# Shaping a nanobody against Microbotryum BQ2448_7271

The target, the Microbotryum protein BQ2448_7271 (possibly one domain of it): MPVQSIKSEAQYKEIVGASGLTAIQFIAPWDEASKSLAPKFEGYSLSKNFSNVKFYKADINEHEDIGMASGVKNHTFRFLKDGQVKAEFKGDNYAALEASRNCPTGINPLY

The starting nanobody, numbered sequentially along its chain: EVQLVESGGGLVQAGGSLRLSCVASGIDFSIYVMAWYRQPPGNERDWVATIFLELTEYADSVKGRFTVSRDNAKNTLYLQMNSLEPEDTATYYCWDVIDDIWGQGTLVTVSS

A model of the two together, with the target as the first chain:
């Protein structure tokens, strides 16, 4: 299914509270990764390999309320399962993923 | 319950290649966000590579030599390791980031 745009905080909260698997690209227009990775993310949304994942995008410049609600300040991918954030990925300077245990925290210095 | 089993480790001479496999099994899992870590003898576990959907990233020490890939039909994550060096000697672990599940590891020994 095509990537769906999130256009309000209310919509964002409904989406992140949903059951199942969800991937969100948080777009920050000042971050070049937003432009370079958007076509790839769209390609994944149409792939049979990921047909059970719901794909969304949110522009945190156009929708500052979503940026505030999510706590995202720069380009970020999030993967959620059953209403919980399970992974974040920056796409261009990511070295490790955050886990729920005492594994190393994410490598994003902006969090 | 999700279980991860690594395989493909062994003894290889410097300059050689190995392909590690990590097979995921269980109910209600996905291998969409996975990582490889390694623990050299007497050292802490170090990040090697991540695959997020089809996006990949690598530690600087392995860039250009290692390639992570996934076969969704087989629920298997691969790590292709080329141009191996003695410094690559470690126990290699796969990690299911979404479910926070680790494999038991597979030992890779690179002789000089």

Nothing here is measured: every structure and every effect on binding is a model's prediction.

## Candidate 1

The binder's Ile98, in CDR3, rests against the target's Phe79, Lys81 and Lys86. What is the predicted binding consequence of I98V?

Decline, and a steep one, so the starting design remains the parent sequence. Valine gains a backbone hydrogen bond to Lys81 but loses Lys86, and the binder shifts. The shorter side chain probably underfills this site.

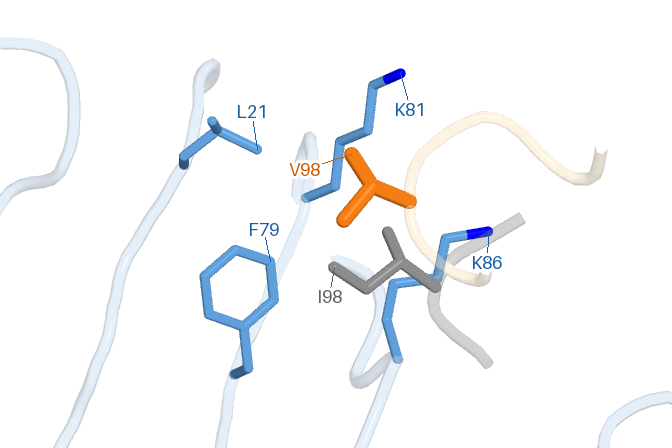
I98V near the target's Phe79, Lys81 and Lys86, with the old side chain gray, the new one orange and target residues blue. Each close-up shows one of several predicted models, with close polar atoms joined by dashes; a bond that most other predictions lack is treated as absent in the text.

## Candidate 2

Thr50, in the binder's CDR2, touches the target's Leu97. Is T50I predicted to favor binding?

Yes, and it enters the parent sequence. Isoleucine meets the target's Phe89 and Tyr94 instead, while the binder's Phe52 gains contact with the target's Ala87 and Glu88. A nonpolar side chain plausibly suits these aromatic neighbors better than a hydroxyl.

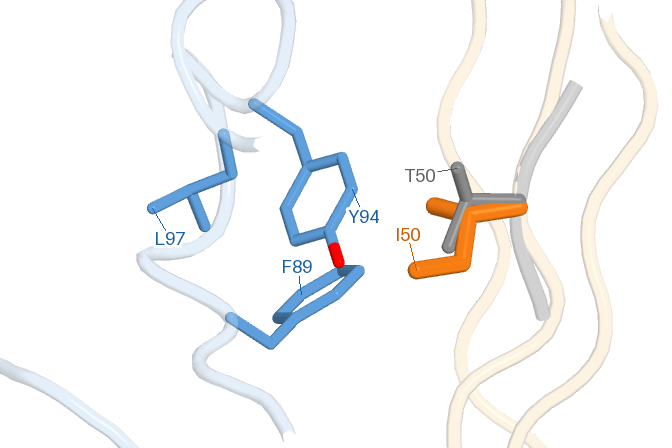
T50I with the target's Phe89, Tyr94 and Leu97.

## Candidate 3

The binder's Glu54 (CDR2) contacts the target's Tyr44 and Phe50. In CDR3, Val97 grazes the target's Lys86 and Ala87, and Ile98 meets Phe79 and Lys81. What is the expected outcome of E54F, V97T and I98M together?

Binding is likely much impaired, and the parent sequence stays. In a different pose, Phe54 reaches the target's Leu37, Lys40, Phe41, Tyr44 and Phe77. Thr97 grazes only Lys86, and Met98 keeps isoleucine's partners. No single mutation can be blamed.

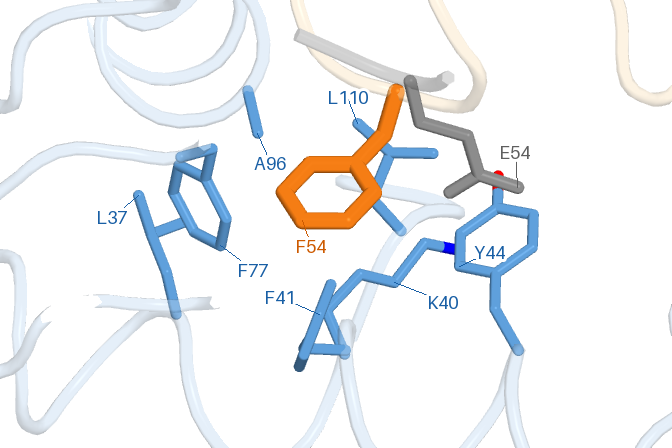
E54F with the target's Leu37, Phe41, Tyr44 and Phe77, the old binder laid onto the new pose.

## Candidate 4

The binder's Ile98 still lies against the target's Phe79 and Lys81. Does I98M alone reduce the predicted hold?

Yes, greatly, and it is dropped. The model cannot place this candidate reliably. Flexible methionine may brace CDR3 less well than isoleucine in this parent sequence.

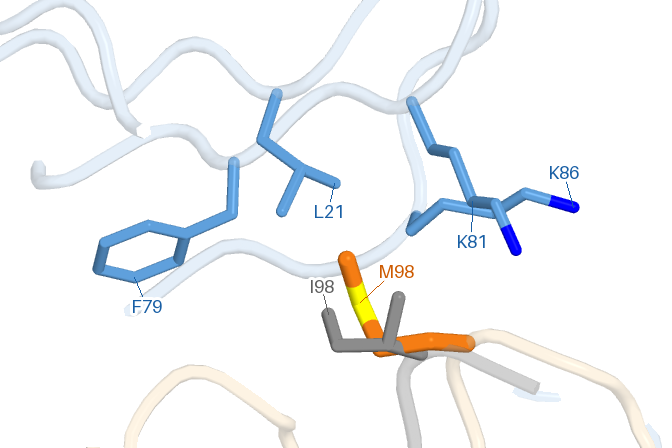
I98M with the target's Leu21, Phe79, Lys81 and Lys86.

## Candidate 5

Leu53, in the binder's CDR2, nestles among the target's Tyr44, Phe50 and Phe79. Is the binder improved by L53A?

It appears not; predicted binding worsens sharply, so leucine stays. No dependable pose emerges. Alanine's methyl group probably leaves this aromatic pocket largely empty.

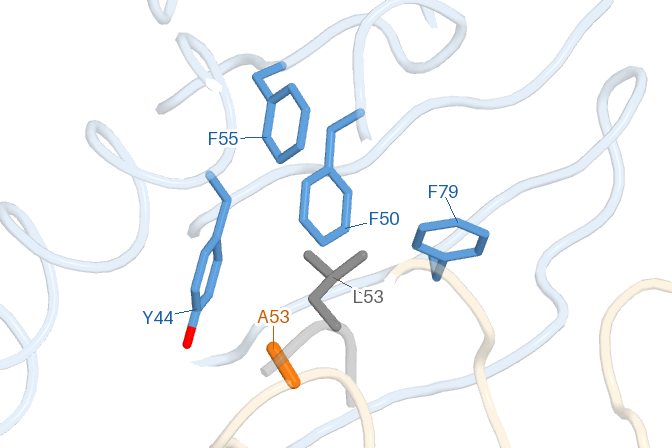
L53A with the target's Tyr44, Phe50 and Phe79.

## Candidate 6

The binder's Tyr32 (CDR1) covers the target's Leu21, Phe50, Val53 and Phe79. Glu54 touches the target's Tyr44 and Phe50, and Ile98 its Phe79 and Lys81. What word describes the predicted effect of Y32P, E54F and I98M?

Improvement, and all three join the parent sequence. The binder shifts: Pro32 retains only Leu21, Phe54 spreads across the target's Leu37, Lys40, Phe41, Tyr44 and Phe77, and Met98 reaches Leu21, Phe79 and Lys86. The binder's Ser30 gains a backbone hydrogen bond to the target's Asn49, while Ile50 loses its partners.

Since I98M alone fares badly, context matters. Removing bulky tyrosine may make room for methionine, but the credit belongs to the combination.

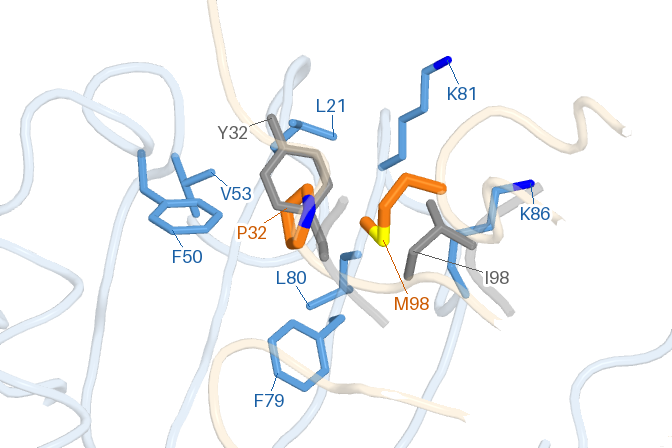
Y32P and I98M with the target's Leu21, Phe50, Phe79 and Lys86.

## Candidate 7

The binder's Val97 only brushes the target's Lys86 and Ala87. Is V97T a favorable mutation?

No, it is predicted to be unfavorable, and valine stays. Threonine brushes the same residues, so the contacts do not explain the loss.

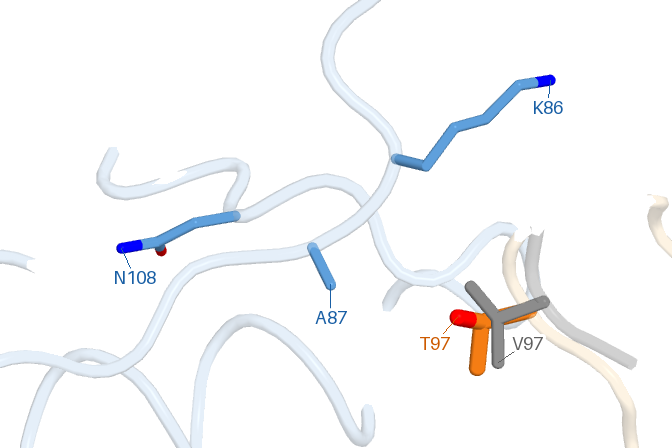
V97T with the target's Lys86 and Ala87.

## Candidate 8

Ser30, in the binder's CDR1, lies against the target's Asn49 and Phe50, with a backbone-to-backbone hydrogen bond to Asn49. How is S30T expected to compare with the parent sequence?

Binding is likely impaired, so serine stays. The contacts persist and offer no explanation, though threonine's branching near the backbone might strain the loop.

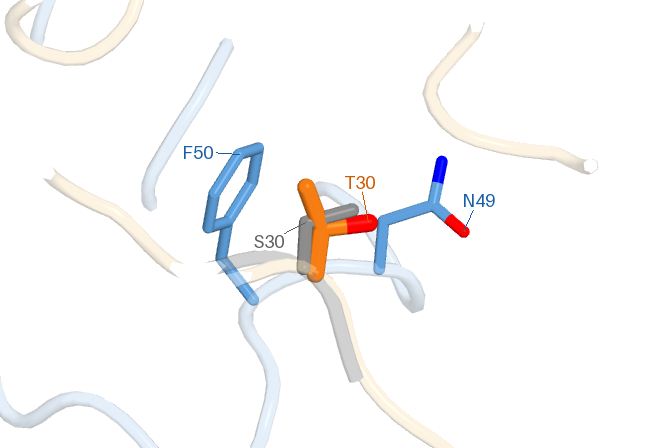
S30T with the target's Asn49 and Phe50.

## Candidate 9

Phe52, in the binder's CDR2, lies across the target's strand residues Phe79, Ala87, Glu88 and Phe89. Does F52Y loosen the modelled hold?

No, the predicted hold becomes firmer, and the parent sequence takes the mutation. Tyrosine keeps those contacts and adds a hydrogen bond to the backbone of Glu88. That bond is the likely source of the gain.

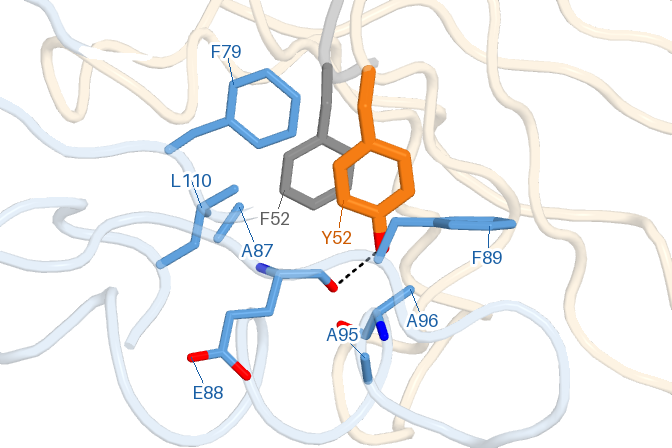
F52Y with the target's Phe79, Ala87, Glu88 and Phe89.

## Candidate 10

The binder's Ser30 still adjoins the target's Asn49 and Phe50. Does S30N improve the binder?

It appears not; predicted binding hardly changes, and serine stays. Asparagine preserves these contacts, including the backbone bond. Unlike threonine, it does not branch beside the backbone, which may be why it is tolerated.

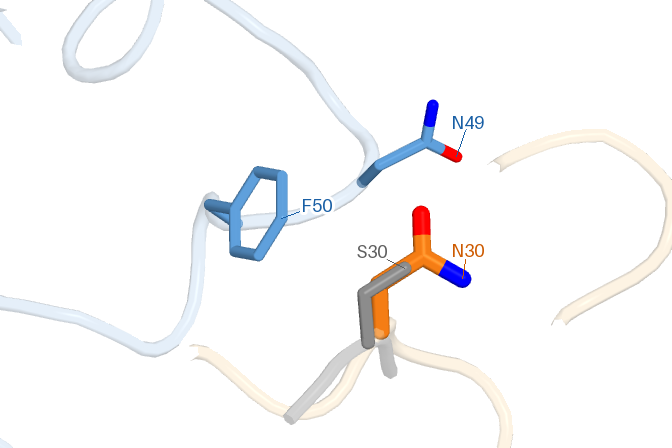
S30N with the target's Asn49 and Phe50.

## Candidate 11

Val33, in the binder's CDR1, touches the target's Phe79 and Ala87. What does V33M do to predicted binding?

Decline, by a wide margin, so valine stays. Methionine keeps only Ala87, the pose moves, and the binder's Tyr52 loses its hydrogen bond to the target's Glu88. The longer side chain probably crowds a snug site.

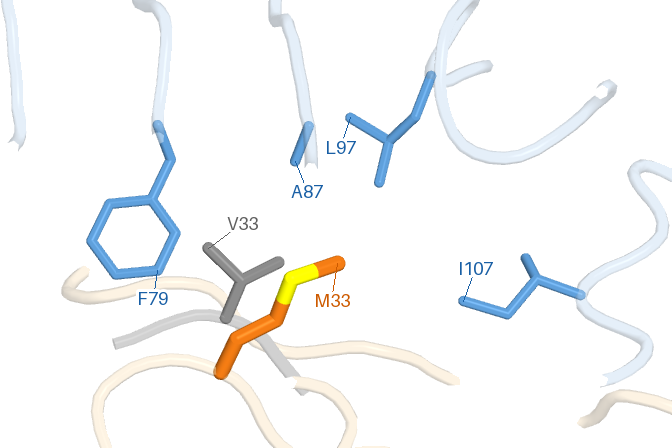
V33M with the target's Phe79 and Ala87.

## Candidate 12

The binder's Tyr52 lies on the target's strands and bonds to Glu88. Thr56 (CDR2) skims the target's Phe89, and Met98 contacts Leu21, Phe79 and Lys86. Are Y52F, T56I and M98W together predicted to be favorable?

No, strongly unfavorable, and none is kept. The model finds no trustworthy placement. Phenylalanine cannot make tyrosine's hydrogen bond and tryptophan may be too bulky, but their effects cannot be separated.

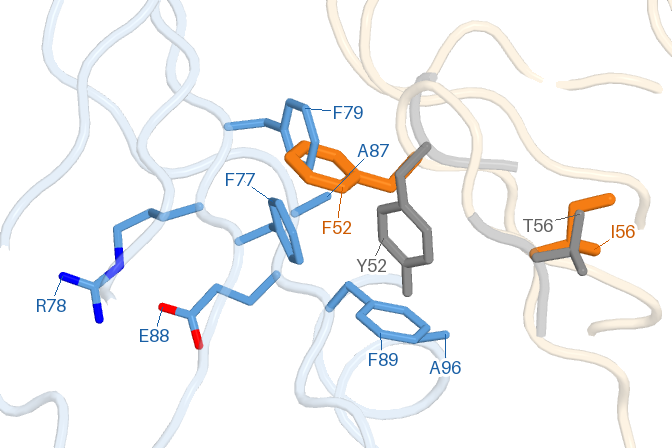
Y52F and T56I with the target's Phe79, Glu88 and Phe89, the variant laid onto the earlier design's pose.

## Candidate 13

Glu57, in the binder's CDR2, leans on the target's Phe89. What is the expected outcome of E57D?

Binding is likely comparable, and the parent sequence stands. The shorter aspartate makes no lasting target contact, suggesting that this one contributes little.

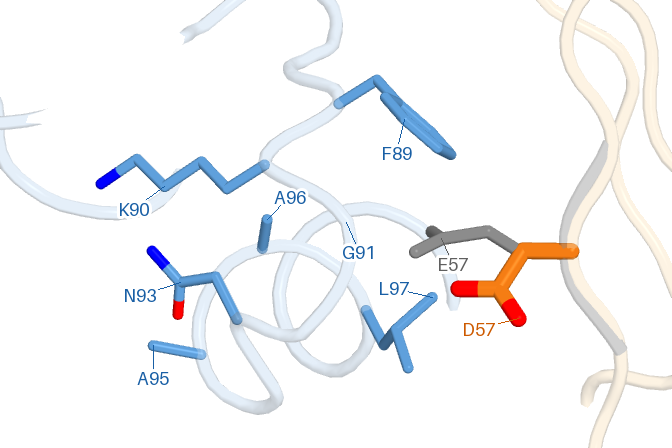
E57D with the target's Phe89 and its neighbors.

## Candidate 14

The binder's Ser30 bonds to the target's Asn49, Ile50 now has no stable partner, and Tyr52 spans the target's Phe79, Ala87, Glu88 and Phe89. Do S30I, I50F and Y52V reduce the predicted hold?

Yes, severely, and all are dropped. In a shifted pose, Ile30 retains serine's contacts, Phe50 grazes the target's Ala96, and Val52 reaches only Phe79. Losing tyrosine's ring and hydroxyl is a plausible cause, though it is not isolated.

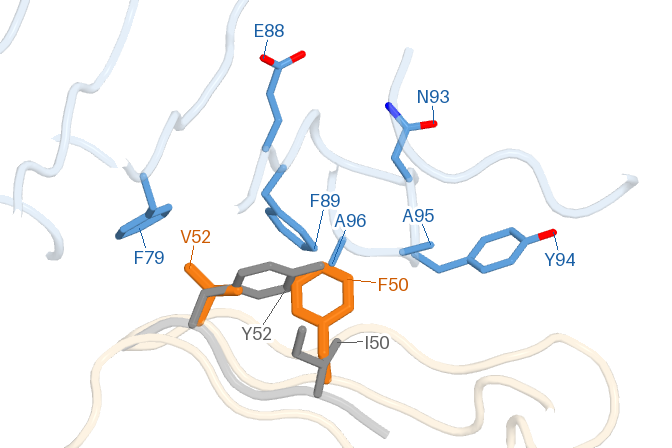
Y52V and I50F with the target's Phe79, Glu88, Phe89 and Ala96.

## Candidate 15

The binder's Leu53 contacts the target's Phe41, Tyr44, Phe50 and Phe79, while Phe54 covers the helix from Leu37 to Tyr44, plus Phe77. Asp99 (CDR3) forms a salt bridge with the target's Lys81. Do L53F, F54Y and D99N improve the binder?

It appears not; predicted binding worsens greatly, and the parent sequence stands. The pose shifts and Phe53 adds the target's Phe55. Tyr54 keeps only Tyr44 of its old partners, touching Phe50 and hydrogen bonding to Asn49. Neutral Asn99 trades the salt bridge for a hydrogen bond. Any of these could contribute.

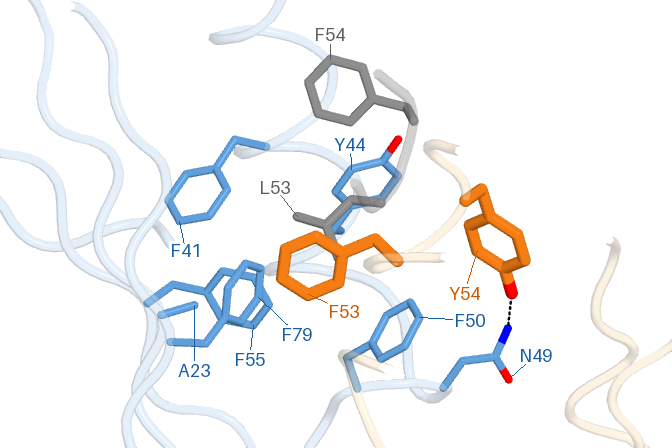
L53F and F54Y with the target's Phe41, Tyr44, Asn49 and Phe50.

## Candidate 16

The binder's Pro32 now touches the target's Leu21 and Phe50. What word sums up the predicted effect of P32L?

Decline, so proline stays. Leucine exchanges Leu21 for the target's Val53 and Phe79, but the binder moves and Ser30 loses its backbone-to-backbone bond with the target's Asn49. Compact, rigid proline may position CDR1 better.

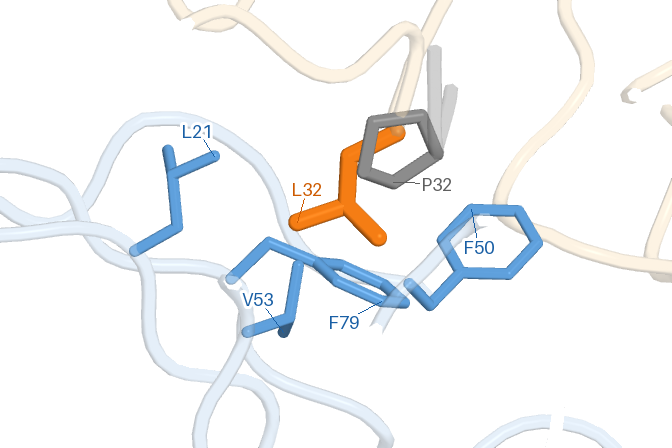
P32L with the target's Leu21, Phe50, Val53 and Phe79.

## Candidate 17

The binder's Ser30 bonds to the target's Asn49, Phe54 covers the helical patch, and Met98 meets the target's Leu21, Phe79 and Lys86. Are S30D, F54D and M98I predicted to favor binding?

No, they are highly unfavorable together, and none is kept. The pose changes, Asp30 lacks the backbone bond, Asp54 retains only the target's Tyr44, and Ile98 touches Leu21 and Lys81. A short, charged residue probably suits the largely hydrophobic patch poorly, but the blame cannot be apportioned.

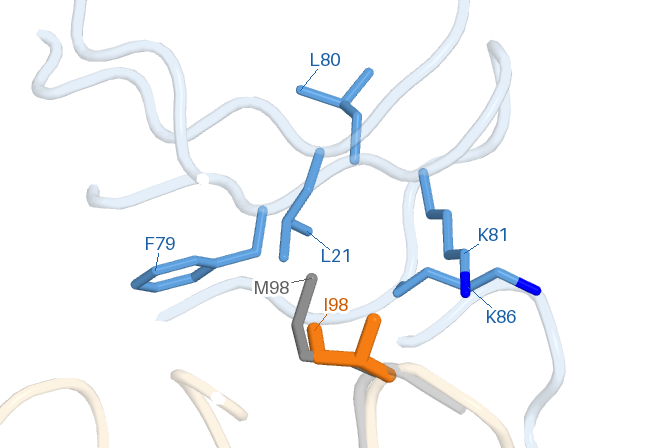
M98I with the target's Leu21, Phe79, Lys81 and Lys86.

## Candidate 18

Ile31, in the binder's CDR1, makes only glancing contact with the target's Phe50. How is I31L expected to compare with the parent sequence?

Binding is likely comparable, and isoleucine stays. Leucine is equally peripheral. The pose shifts and Ser30 loses its backbone-to-backbone bond, but new hydrogen bonds from the binder's Asp28 and Ser30 to the target's Asn52 and Asn49 may compensate.

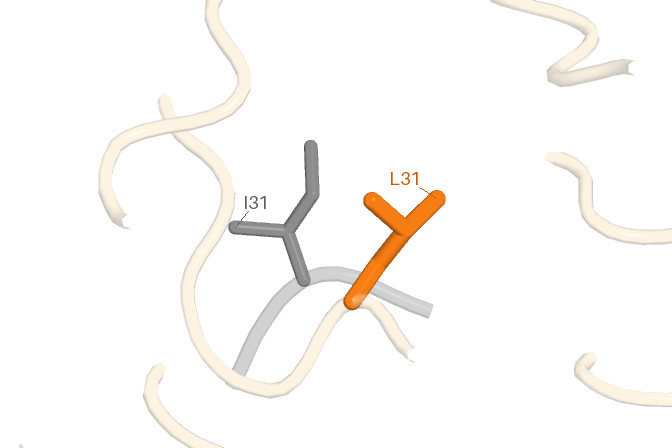
I31L, with no target residue close enough to be drawn.

## What the predictions favor

Candidate 9 is the best overall, carrying Y32P, T50I, F52Y, E54F and I98M. It has a confidently modelled interface and is predicted to bind far better than the starting design.

Its sequence: EVQLVESGGGLVQAGGSLRLSCVASGIDFSIPVMAWYRQPPGNERDWVAIIYLFLTEYADSVKGRFTVSRDNAKNTLYLQMNSLEPEDTATYYCWDVMDDIWGQGTLVTVSS

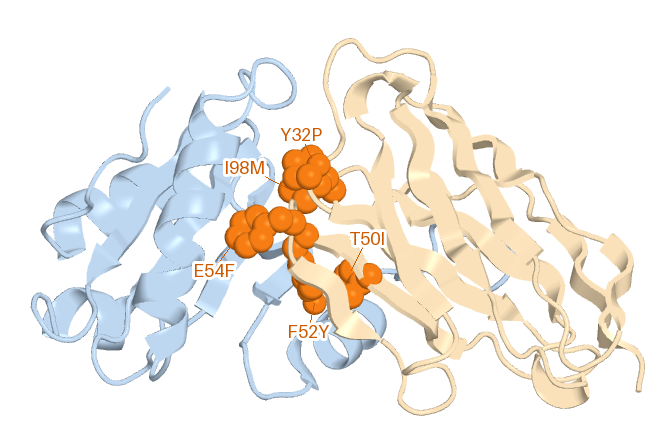
The final complex, with the target pale blue, the binder pale orange and side chains that differ from the start as orange spheres.

The predictions favor a hydrophobic CDR2 against this target's aromatic face. The binder's Tyr52 covers the strands and bonds to the backbone of the target's Glu88. Leu53 fills the pocket formed by the target's Phe41, Tyr44, Phe50 and Phe79, while Phe54 covers the neighboring helix.

Around that core, the models prefer compact Pro32 and Val33, serine or asparagine at binder position 30, and valine at 97. Met98 is favored only in company with Pro32 and Phe54. Asp99 supplies a salt bridge to the target's Lys81, though its value is not tested alone. Binder positions 31 and 57 tolerate conservative swaps.

The predictions argue against shrinking the binder's Leu53, enlarging Pro32 or Val33, or placing threonine at 30 or 97. Combinations that replace Tyr52 or Phe54 also fare badly.